# An antibody Fv against rare lipoprotein A

The binder covers a largely loop-built surface of rare lipoprotein A from Hyphomicrobiales, where lysine and arginine side chains lie beside a hydrophobic patch.

Target, possibly a single domain: MNPSAMTAAHKTLPLGSKIRVTNQRNGKTIIVRINDRGPFIRGRVLDLSKGAASQLGFIQSGHTNVCFEKIN

Starting Fv: VH: QVQLVQSGAEVKKPGSSVKVSCKASGGNFSLDLLSWVRQAPGQGLEYLGYIETVFDIANYNEKFKGRVTITADKSTSTAYMELSSLRSEDTAVYYCARDKVTINNGYPPNMVWGQGTMVTVSS VL: DVVMTQSPLSLPVTLGQPASISCRSSQSLVDSYGDTYLNWFQQRPGQSPRRLIYKVSNRDSGVPDRFSGSGSGTDFTLKISRVEAEDVGVYYCMQDIQDTATFGQGTKLEIK

Computed backbone of the complex, before any changes:
């Protein structure tokens, strides 16, 4: 995964799918493209690239209140 | 204030199916991870599978391959577990359990359990 | 599948004394971020299970601080610093590093 790209891993969504992710704590919204599989860990729905997580304002040590919307 | 209320006890014959419901109140159902766990009398806990209600994606314990179906209805905030081709060894209390989904290495919130549904399979 | 093995399976304890329960996994529970996916559950008589500890050592909200978790890799421990009457029940460890979680056999804690 290119850490600068606006991409994410997902267990099953088609590669190339786009998802809008909104951080409800700070109001930031990003769009990511699914370009990888996994992680196959119970409850982890997305693994954002480093660049995507940074743009979202994700705080690694805390809960993230996020919403998801499949674009296509 | 999240609560999970399950459907009532059922008595079933071998070879039939059972569908247990789990209605969630409070919280945002679309962000839930709903798991199903069973416990045979006097035995330990056994994981059946989960559904991620964000994208309506289910995952199943391979031991129950082809017999378990887990679904959710967002309009009623209700998850379902259906177990088919019932056998006497499927007699157990069936629990639903809820927490929120995570991204990357985020931390989960508190976990909430339903009250359990006794399913008895006997001829 | 990841096998979870608990010891002891039966744990009689005197009120006010400490208790310790061990759990061992058949393989590492560590992910690519370095997080370890080991959880502890309590099931009081006649009740649904309740999660006490997630990711080895993190107490869920409302869990008394007399409960603590520790360990790394494949070896984990739940400790109760001073057992109270309400702690009677069965304790399970659980891994959720994989999509299918697995539980230990359970440890029955009783007051003697």
């Amino acid at each position: 995964m290119n850490p600068s790209a606006m991409t994410a891993a997902h267990k099953t969504l088609p590669l190339g799918s786009k998802i809008r992710v909104t951080n409800q704590r700070n109001g930031k919204t990003i769009i990511v493209r699914i370009n990888d599989r996994g992680p196959f860990i119970r409850g982890r729905v997305l693994d954002l690239s480093k660049g995507a997580a940074s743009q979202l304002g994700f705080i690694q040590s805390g809960h993230t209140n996020v919403c998801f919307e499949k674009i296509n | 204030q999240v609560q999970l209320v399950q459907s009532g006890a059922e008595v079933k014959k071998p070879g039939s199916s059972v569908k247990v419901s789990c209605k969630a109140s409070g919280g945002n159902f679309s962000l839930d991870l709903l798991s199903w766990v069973r416990q045979a009398p006097g035995q330990g806990l056994e994981y059946l599978g989960y559904i991620e209600t964000v994208f309506d994606i289910a995952n199943y314990n391979e031991k129950f391959k082809g017999r378990v179906t887990i679904t959710a209805d967002k309009s009623t905030s209700t998850a379902y577990m259906e177990l088919s081709s019932l056998r006497s060894e499927d007699t157990a209390v069936y629990y639903c359990a809820r927490d929120k989904v995570t991204i990357n290495n985020g931390y989960p919130p508190n976990m909430v359990w339903g009250q359990g549904t006794m399913v008895t399979v006997s001829s | 599948d990841v096998v979870m093995t608990q010891s002891p399976l039966s744990l009689p304890v005197t009120l006010g004394q400490p208790a310790s329960i061990s759990c061992r996994s058949s393989q590492s529970l560590v992910d690519s971020y370095g997080d370890t996916y080991l959880n502890w559950f309590q099931q009081r008589p006649g009740q649904s299970p309740r999660r006490l500890i997630y990711k080895v050592s993190n107490r869920d909200s409302g869990v008394p601080d007399r409960f603590s978790g520790s360990g790394s890799g494949t070896d984990f421990t739940l400790k109760i610093s001073r057992v109270e009457a309400e702690d009677v029940g069965v304790y399970y460890c659980m891994q959720d590093i994989q999509d299918t979680a697995t539980f230990g056999q359970g440890t029955k804690l009783e007051i003697k």

Every structure and verdict on binding here comes from computation, not measurement. Binder residues are marked VH or VL and numbered sequentially along each chain.

## Target Lys11 and the arginine-bearing loop

Step 1 changes the binder by VL D99E, where the aspartate forms a salt bridge with target Lys11 and rests against Phe40. What follows for predicted binding is no net effect. Glutamate keeps the charge and both partners, so either length apparently fits. The starting design stays.

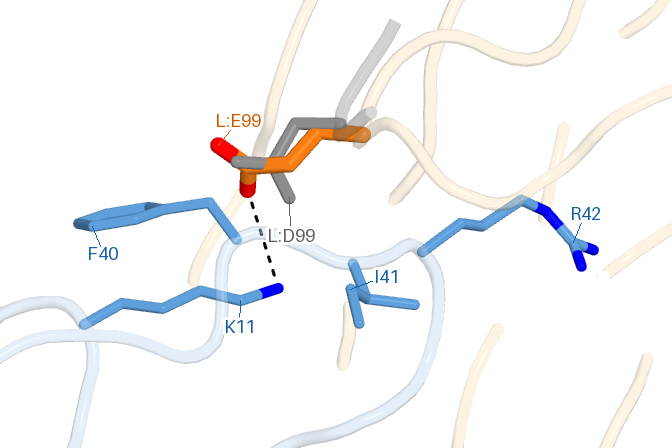
VL D99E beside target Lys11 and Phe40, with the old side chain gray, the new one orange and target residues blue. These views use one predicted model apiece and draw its polar contacts as dashes; the discussion ignores those that don't recur across predictions.

Step 2 is VH L33P/Y50W/I57A/T102S. On the target, the leucine meets Arg42 and Gly43, the tyrosine meets Arg42 and hydrogen-bonds to Lys11, the isoleucine grazes His10 and Thr12, and the threonine pairs backbones with Gly43 and Val45. The set likely disfavors complex formation. Serine preserves the pairing, but proline only brushes target Gly43, and tryptophan reaches Val45 while giving up the Lys11 bond. Either loss may contribute.

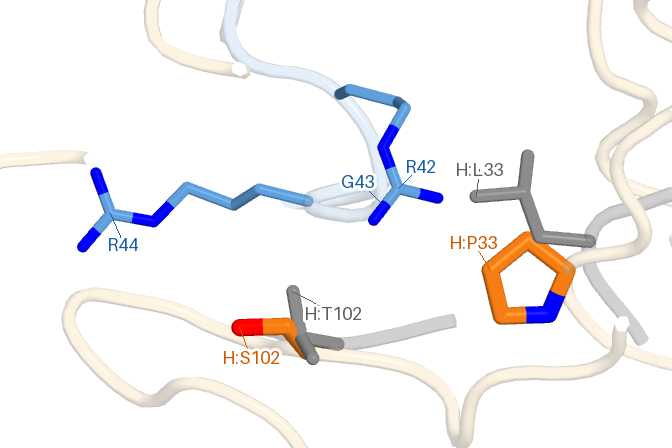
VH T102S and L33P with target Arg42, Gly43 and Arg44.

Step 3 is VH S35I/VL Y33L. The serine hydrogen-bonds to target Arg42, while the tyrosine lies against target Arg44 and bonds to Asp47. The pair seems to hurt predicted binding severely. The complex cannot be modelled reliably, perhaps because hydrocarbon replaces hydroxyl groups that served charged partners.

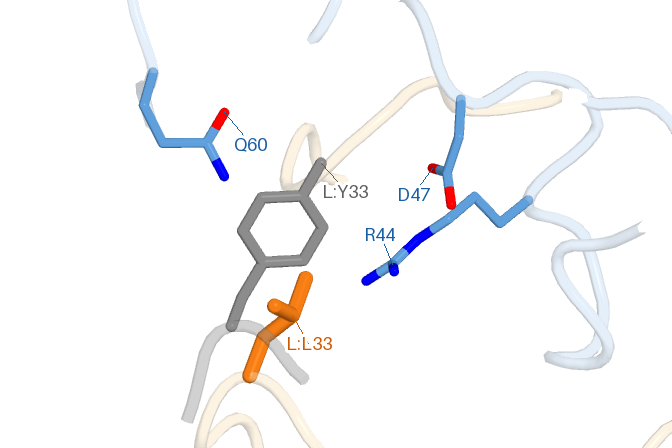
VL Y33L with target Arg44, Asp47 and Gln60.

Step 4, VH V101E/VL Y33E, replaces the same tyrosine and a valine touching target Val45. The computed result is a large impairment, with no dependable structure. Acids may be ill suited beside the target's nonpolar Val45 and negative Asp47.

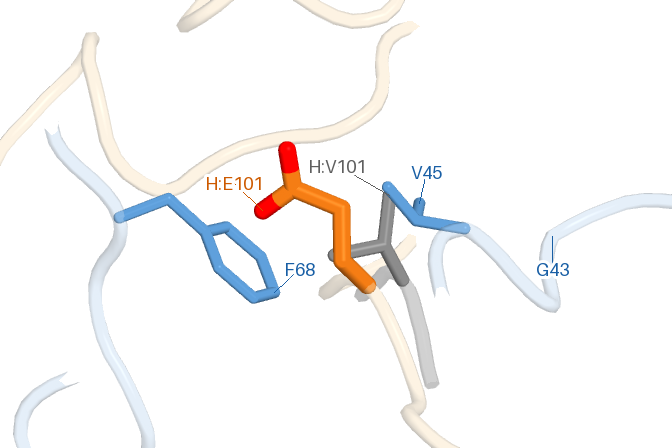
VH V101E with target Gly43, Val45 and Phe68.

## The hydrophobic patch around target Phe68

Step 5 combines VH I103F/N104P/N105H with VL D31S. The isoleucine sits among target Leu46, Phe58, Val66 and Phe68, and VH Asn104 hydrogen-bonds to target Arg44, Leu46 and Leu48. VH Asn105 touches target Gln60, and the aspartate pairs with target Arg44. The combination likely disfavors complex formation strongly. No trustworthy arrangement emerges. Proline lacks a backbone NH and could disrupt the bonding, though crowding or the lost charge could also be responsible.

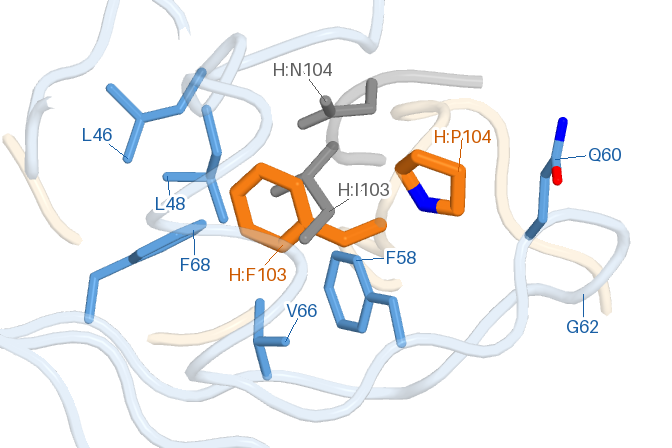
VH I103F and N104P with target Leu46, Leu48, Phe58 and Phe68.

Step 6 joins VH F55L to VL D96Y/I97L/Q98G. The phenylalanine contacts target His10, Leu13, Ile19 and Phe68, the aspartate bridges to target Arg42, and the other two skim target Phe40 and Ile41. These replacements seem to hurt predicted binding badly. The binder's placement becomes uncertain, plausibly because it loses both an aromatic ring and a salt bridge.

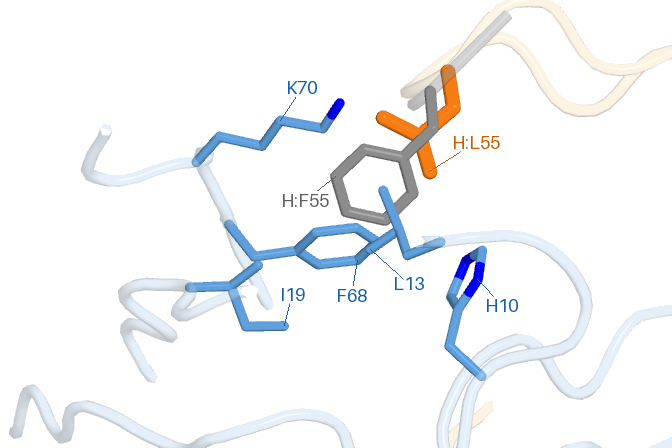
VH F55L with target His10, Leu13, Ile19 and Phe68.

Step 7, VH F55R/I57Y/Y107R/P108L, alters that phenylalanine, the isoleucine near target Thr12, and a tyrosine and proline that respectively bond to and graze target His63. A large impairment of binding is predicted. VH Arg55 lands near target Lys11, and the other new residues make little or no contact. Trading hydrophobic packing for charge repulsion probably contributes.

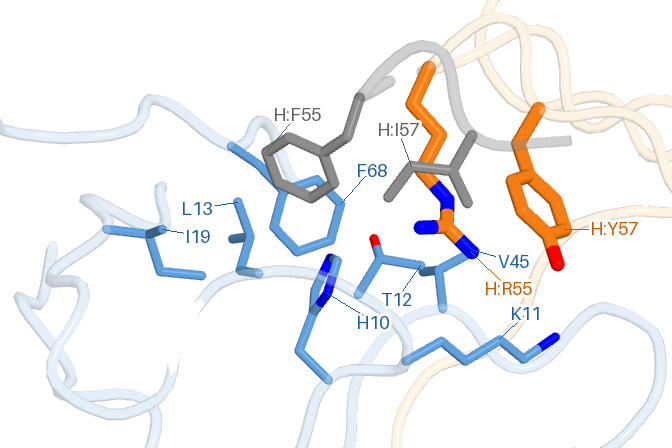
VH F55R and I57Y with target His10, Lys11, Leu13 and Phe68.

## Around target Arg42 and Lys11

Step 8 is VH L33F/VL D99E, at the leucine against target Arg42 and Gly43 and the aspartate paired with target Lys11. The pair likely favors complex formation and gives the best design so far. Both new residues keep their partners. VH Phe55 gains target Val45 but loses Ile19, and VH Ile57 meets target Lys11 as VH Tyr50 releases it. Since VL D99E alone is neutral, the gain may come from the larger ring or from the combination.

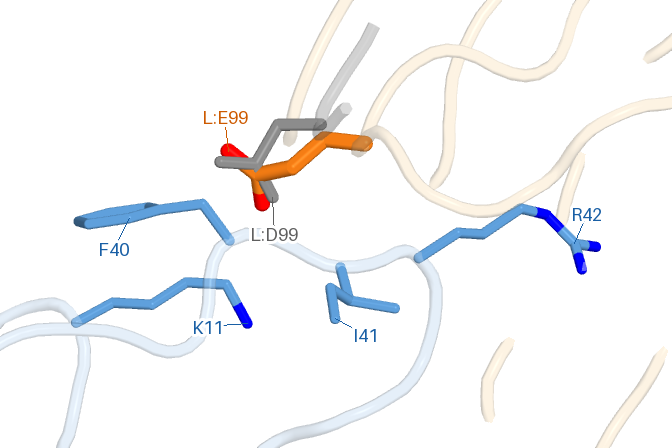
VL D99E with target Lys11, Phe40, Ile41 and Arg42.

Step 9 applies VH F33A/I57V/N104D/G106R to this new design. On the target, the phenylalanine covers Arg42 and Gly43, the isoleucine touches Lys11, the asparagine bonds to the Leu48 backbone, and the glycine lies near Phe58 and Gln60. The set seems very harmful to predicted binding and yields no reliable complex. Aspartate's side chain cannot donate a hydrogen bond, and arginine may not fit where glycine does.

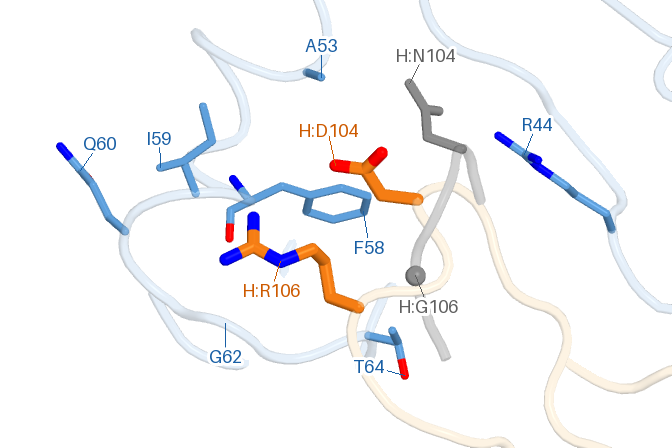
VH N104D and G106R with target Arg44, Phe58 and Gln60.

Step 10, VL E99K, reverses the charge facing target Lys11. What follows is a large predicted impairment. The lysine still touches target Lys11 and adds a backbone bond to Phe40, but VH Asp99 loses its bridge to target Arg42. This lone replacement suggests that positive charge is unwelcome here.

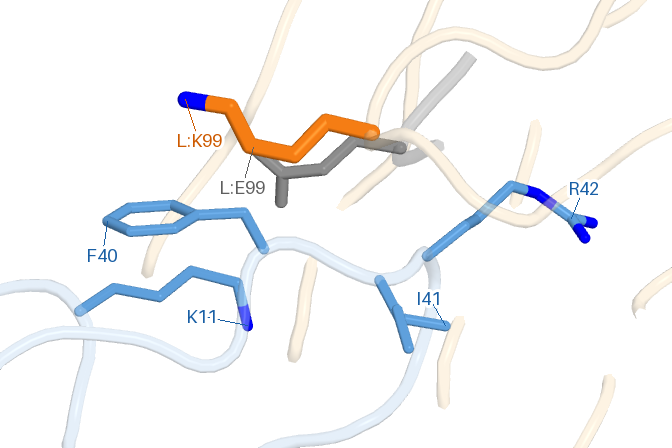
VL E99K with target Lys11 and Phe40.

Step 11, VH D99E, lengthens an acid paired with target Arg42. It likely favors complex formation and is carried forward. That bridge persists, VH Leu31 and Val101 reach target Phe68, and VH Phe55 regains target Ile19, although VL Glu99 loses its bridge to target Lys11. The extra reach may let the binder settle better onto the hydrophobic patch.

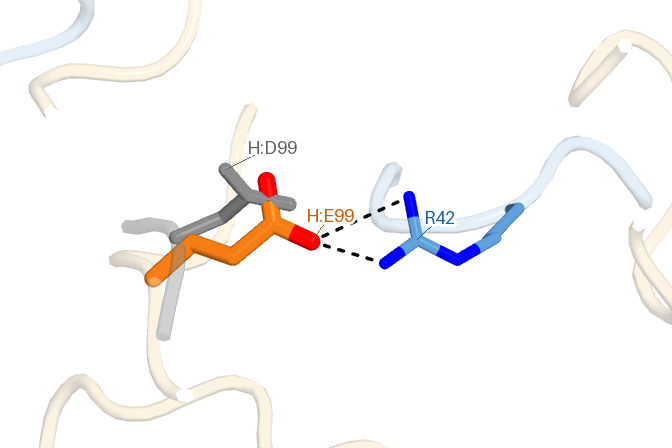
VH D99E with target Arg42.

Step 12, VH F33L, restores leucine in place of the ring against target Arg42 and Gly43. It seems not to matter for predicted binding, so phenylalanine stays. Leucine touches the same residues, and VH Tyr50 recovers its target contacts while others lapse. Either hydrophobic side chain apparently serves in this background.

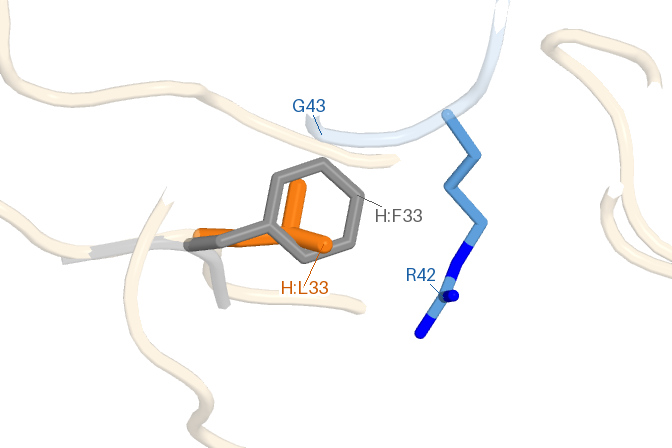
VH F33L with target Arg42 and Gly43.

## Target Val45 and the Gln60 edge

Step 13 is VH F33L/E52I/T53P/P109S. Besides the same ring, it replaces a glutamate against target Val45, a threonine without steady contact and a proline skimming target His63. Enhanced binding is predicted, and all four enter the best design so far. VH Ile52 rests on target Val45, the new proline and serine make no lasting contact, and VH Tyr50 and Asn105 gain bonds to target Lys11 and Gln60 respectively. Isoleucine plausibly suits valine better than an acid does, but altered loop shape could matter too.

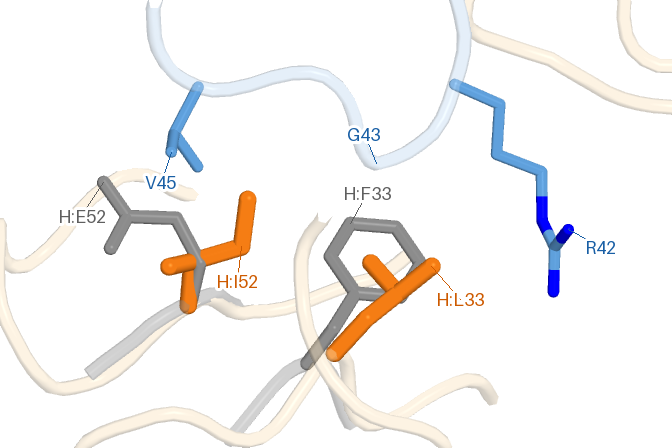
VH F33L and E52I with target Arg42, Gly43 and Val45.

Step 14, VH Y50F/I52R, replaces the tyrosine bonded to target Lys11 and the isoleucine on target Val45. It likely disfavors complex formation greatly, leaving the geometry unresolved. Phenylalanine lacks the bonding hydroxyl, and arginine may bring unwanted bulk and charge to a nonpolar spot with basic neighbors.

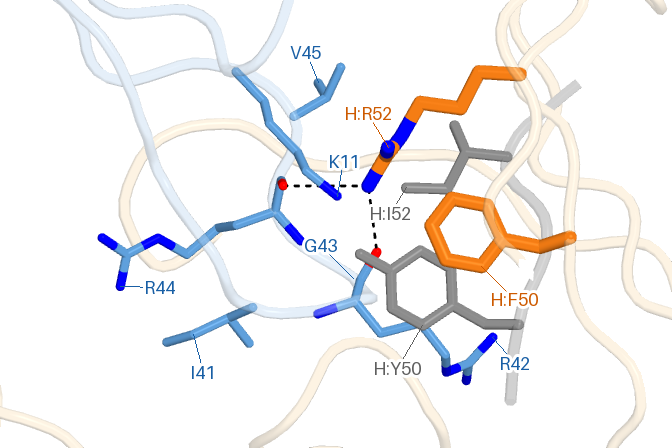
VH I52R and Y50F with target Lys11, Arg42 and Val45.

Step 15 is VH E99Q/Y107Q. The glutamate bridges to target Arg42, and the tyrosine now lies along target Gln60 and Ser61. The pair seems to hurt predicted binding. VH Gln99 offers target Arg42 only a hydrogen bond, while VH Gln107 bonds to the target backbone at Gln60 and Gly62. The lost charge is a plausible cause, though the lost ring may share the blame.

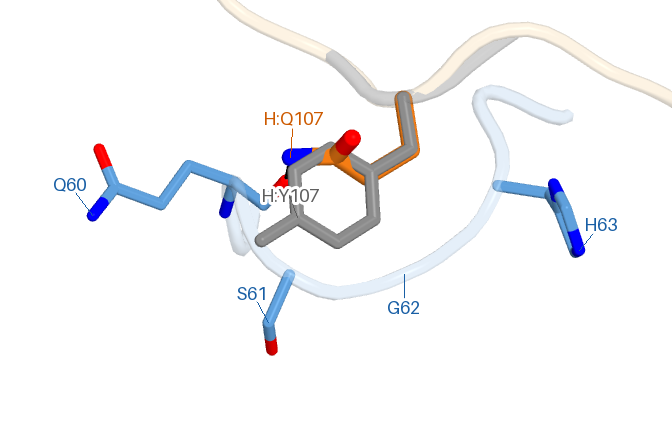
VH Y107Q with target Gln60, Ser61 and Gly62.

## The whole interface

The overall best design comes from step 13 and is predicted to bind far better than the start. It carries VH E52I/T53P/D99E/P109S and VL D99E.

Final Fv: VH: QVQLVQSGAEVKKPGSSVKVSCKASGGNFSLDLLSWVRQAPGQGLEYLGYIIPVFDIANYNEKFKGRVTITADKSTSTAYMELSSLRSEDTAVYYCAREKVTINNGYPSNMVWGQGTMVTVSS VL: DVVMTQSPLSLPVTLGQPASISCRSSQSLVDSYGDTYLNWFQQRPGQSPRRLIYKVSNRDSGVPDRFSGSGSGTDFTLKISRVEAEDVGVYYCMQDIQETATFGQGTKLEIK

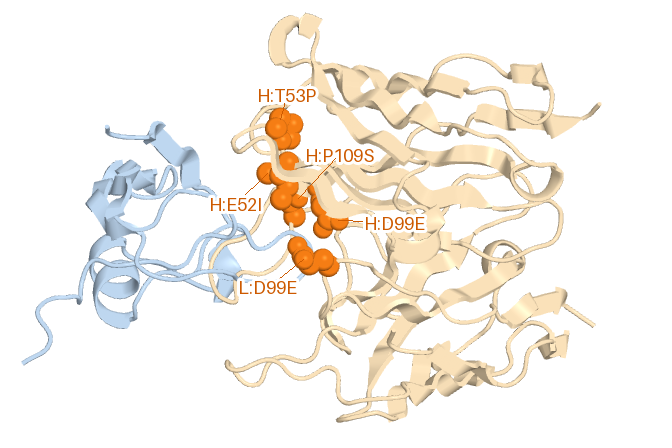
The final complex, with the target pale blue, the binder pale orange and side chains that differ from the start as orange spheres.

The predictions favor acids facing the target's basic residues: VH Glu99 and VL Asp96 at Arg42, VL Asp31 at Arg44, and either acid at VL position 99 near Lys11. Only VH D99E shows a gain in isolation. The favored designs also keep hydroxyl groups at VH Ser35, VH Tyr50 and VL Tyr33, and pair VH Thr102 and Asn104 with the target's backbone.

Nonpolar side chains appear to suit VH positions 52, 55, 101 and 103, over target Val45 and the Phe68 patch, with leucine or phenylalanine at VH position 33. The clearest thing to avoid is positive charge at VL position 99. Combined replacements also argue, less directly, against charges on the hydrophobic patch, removing the partners of target Arg42, and disturbing VH Asn104.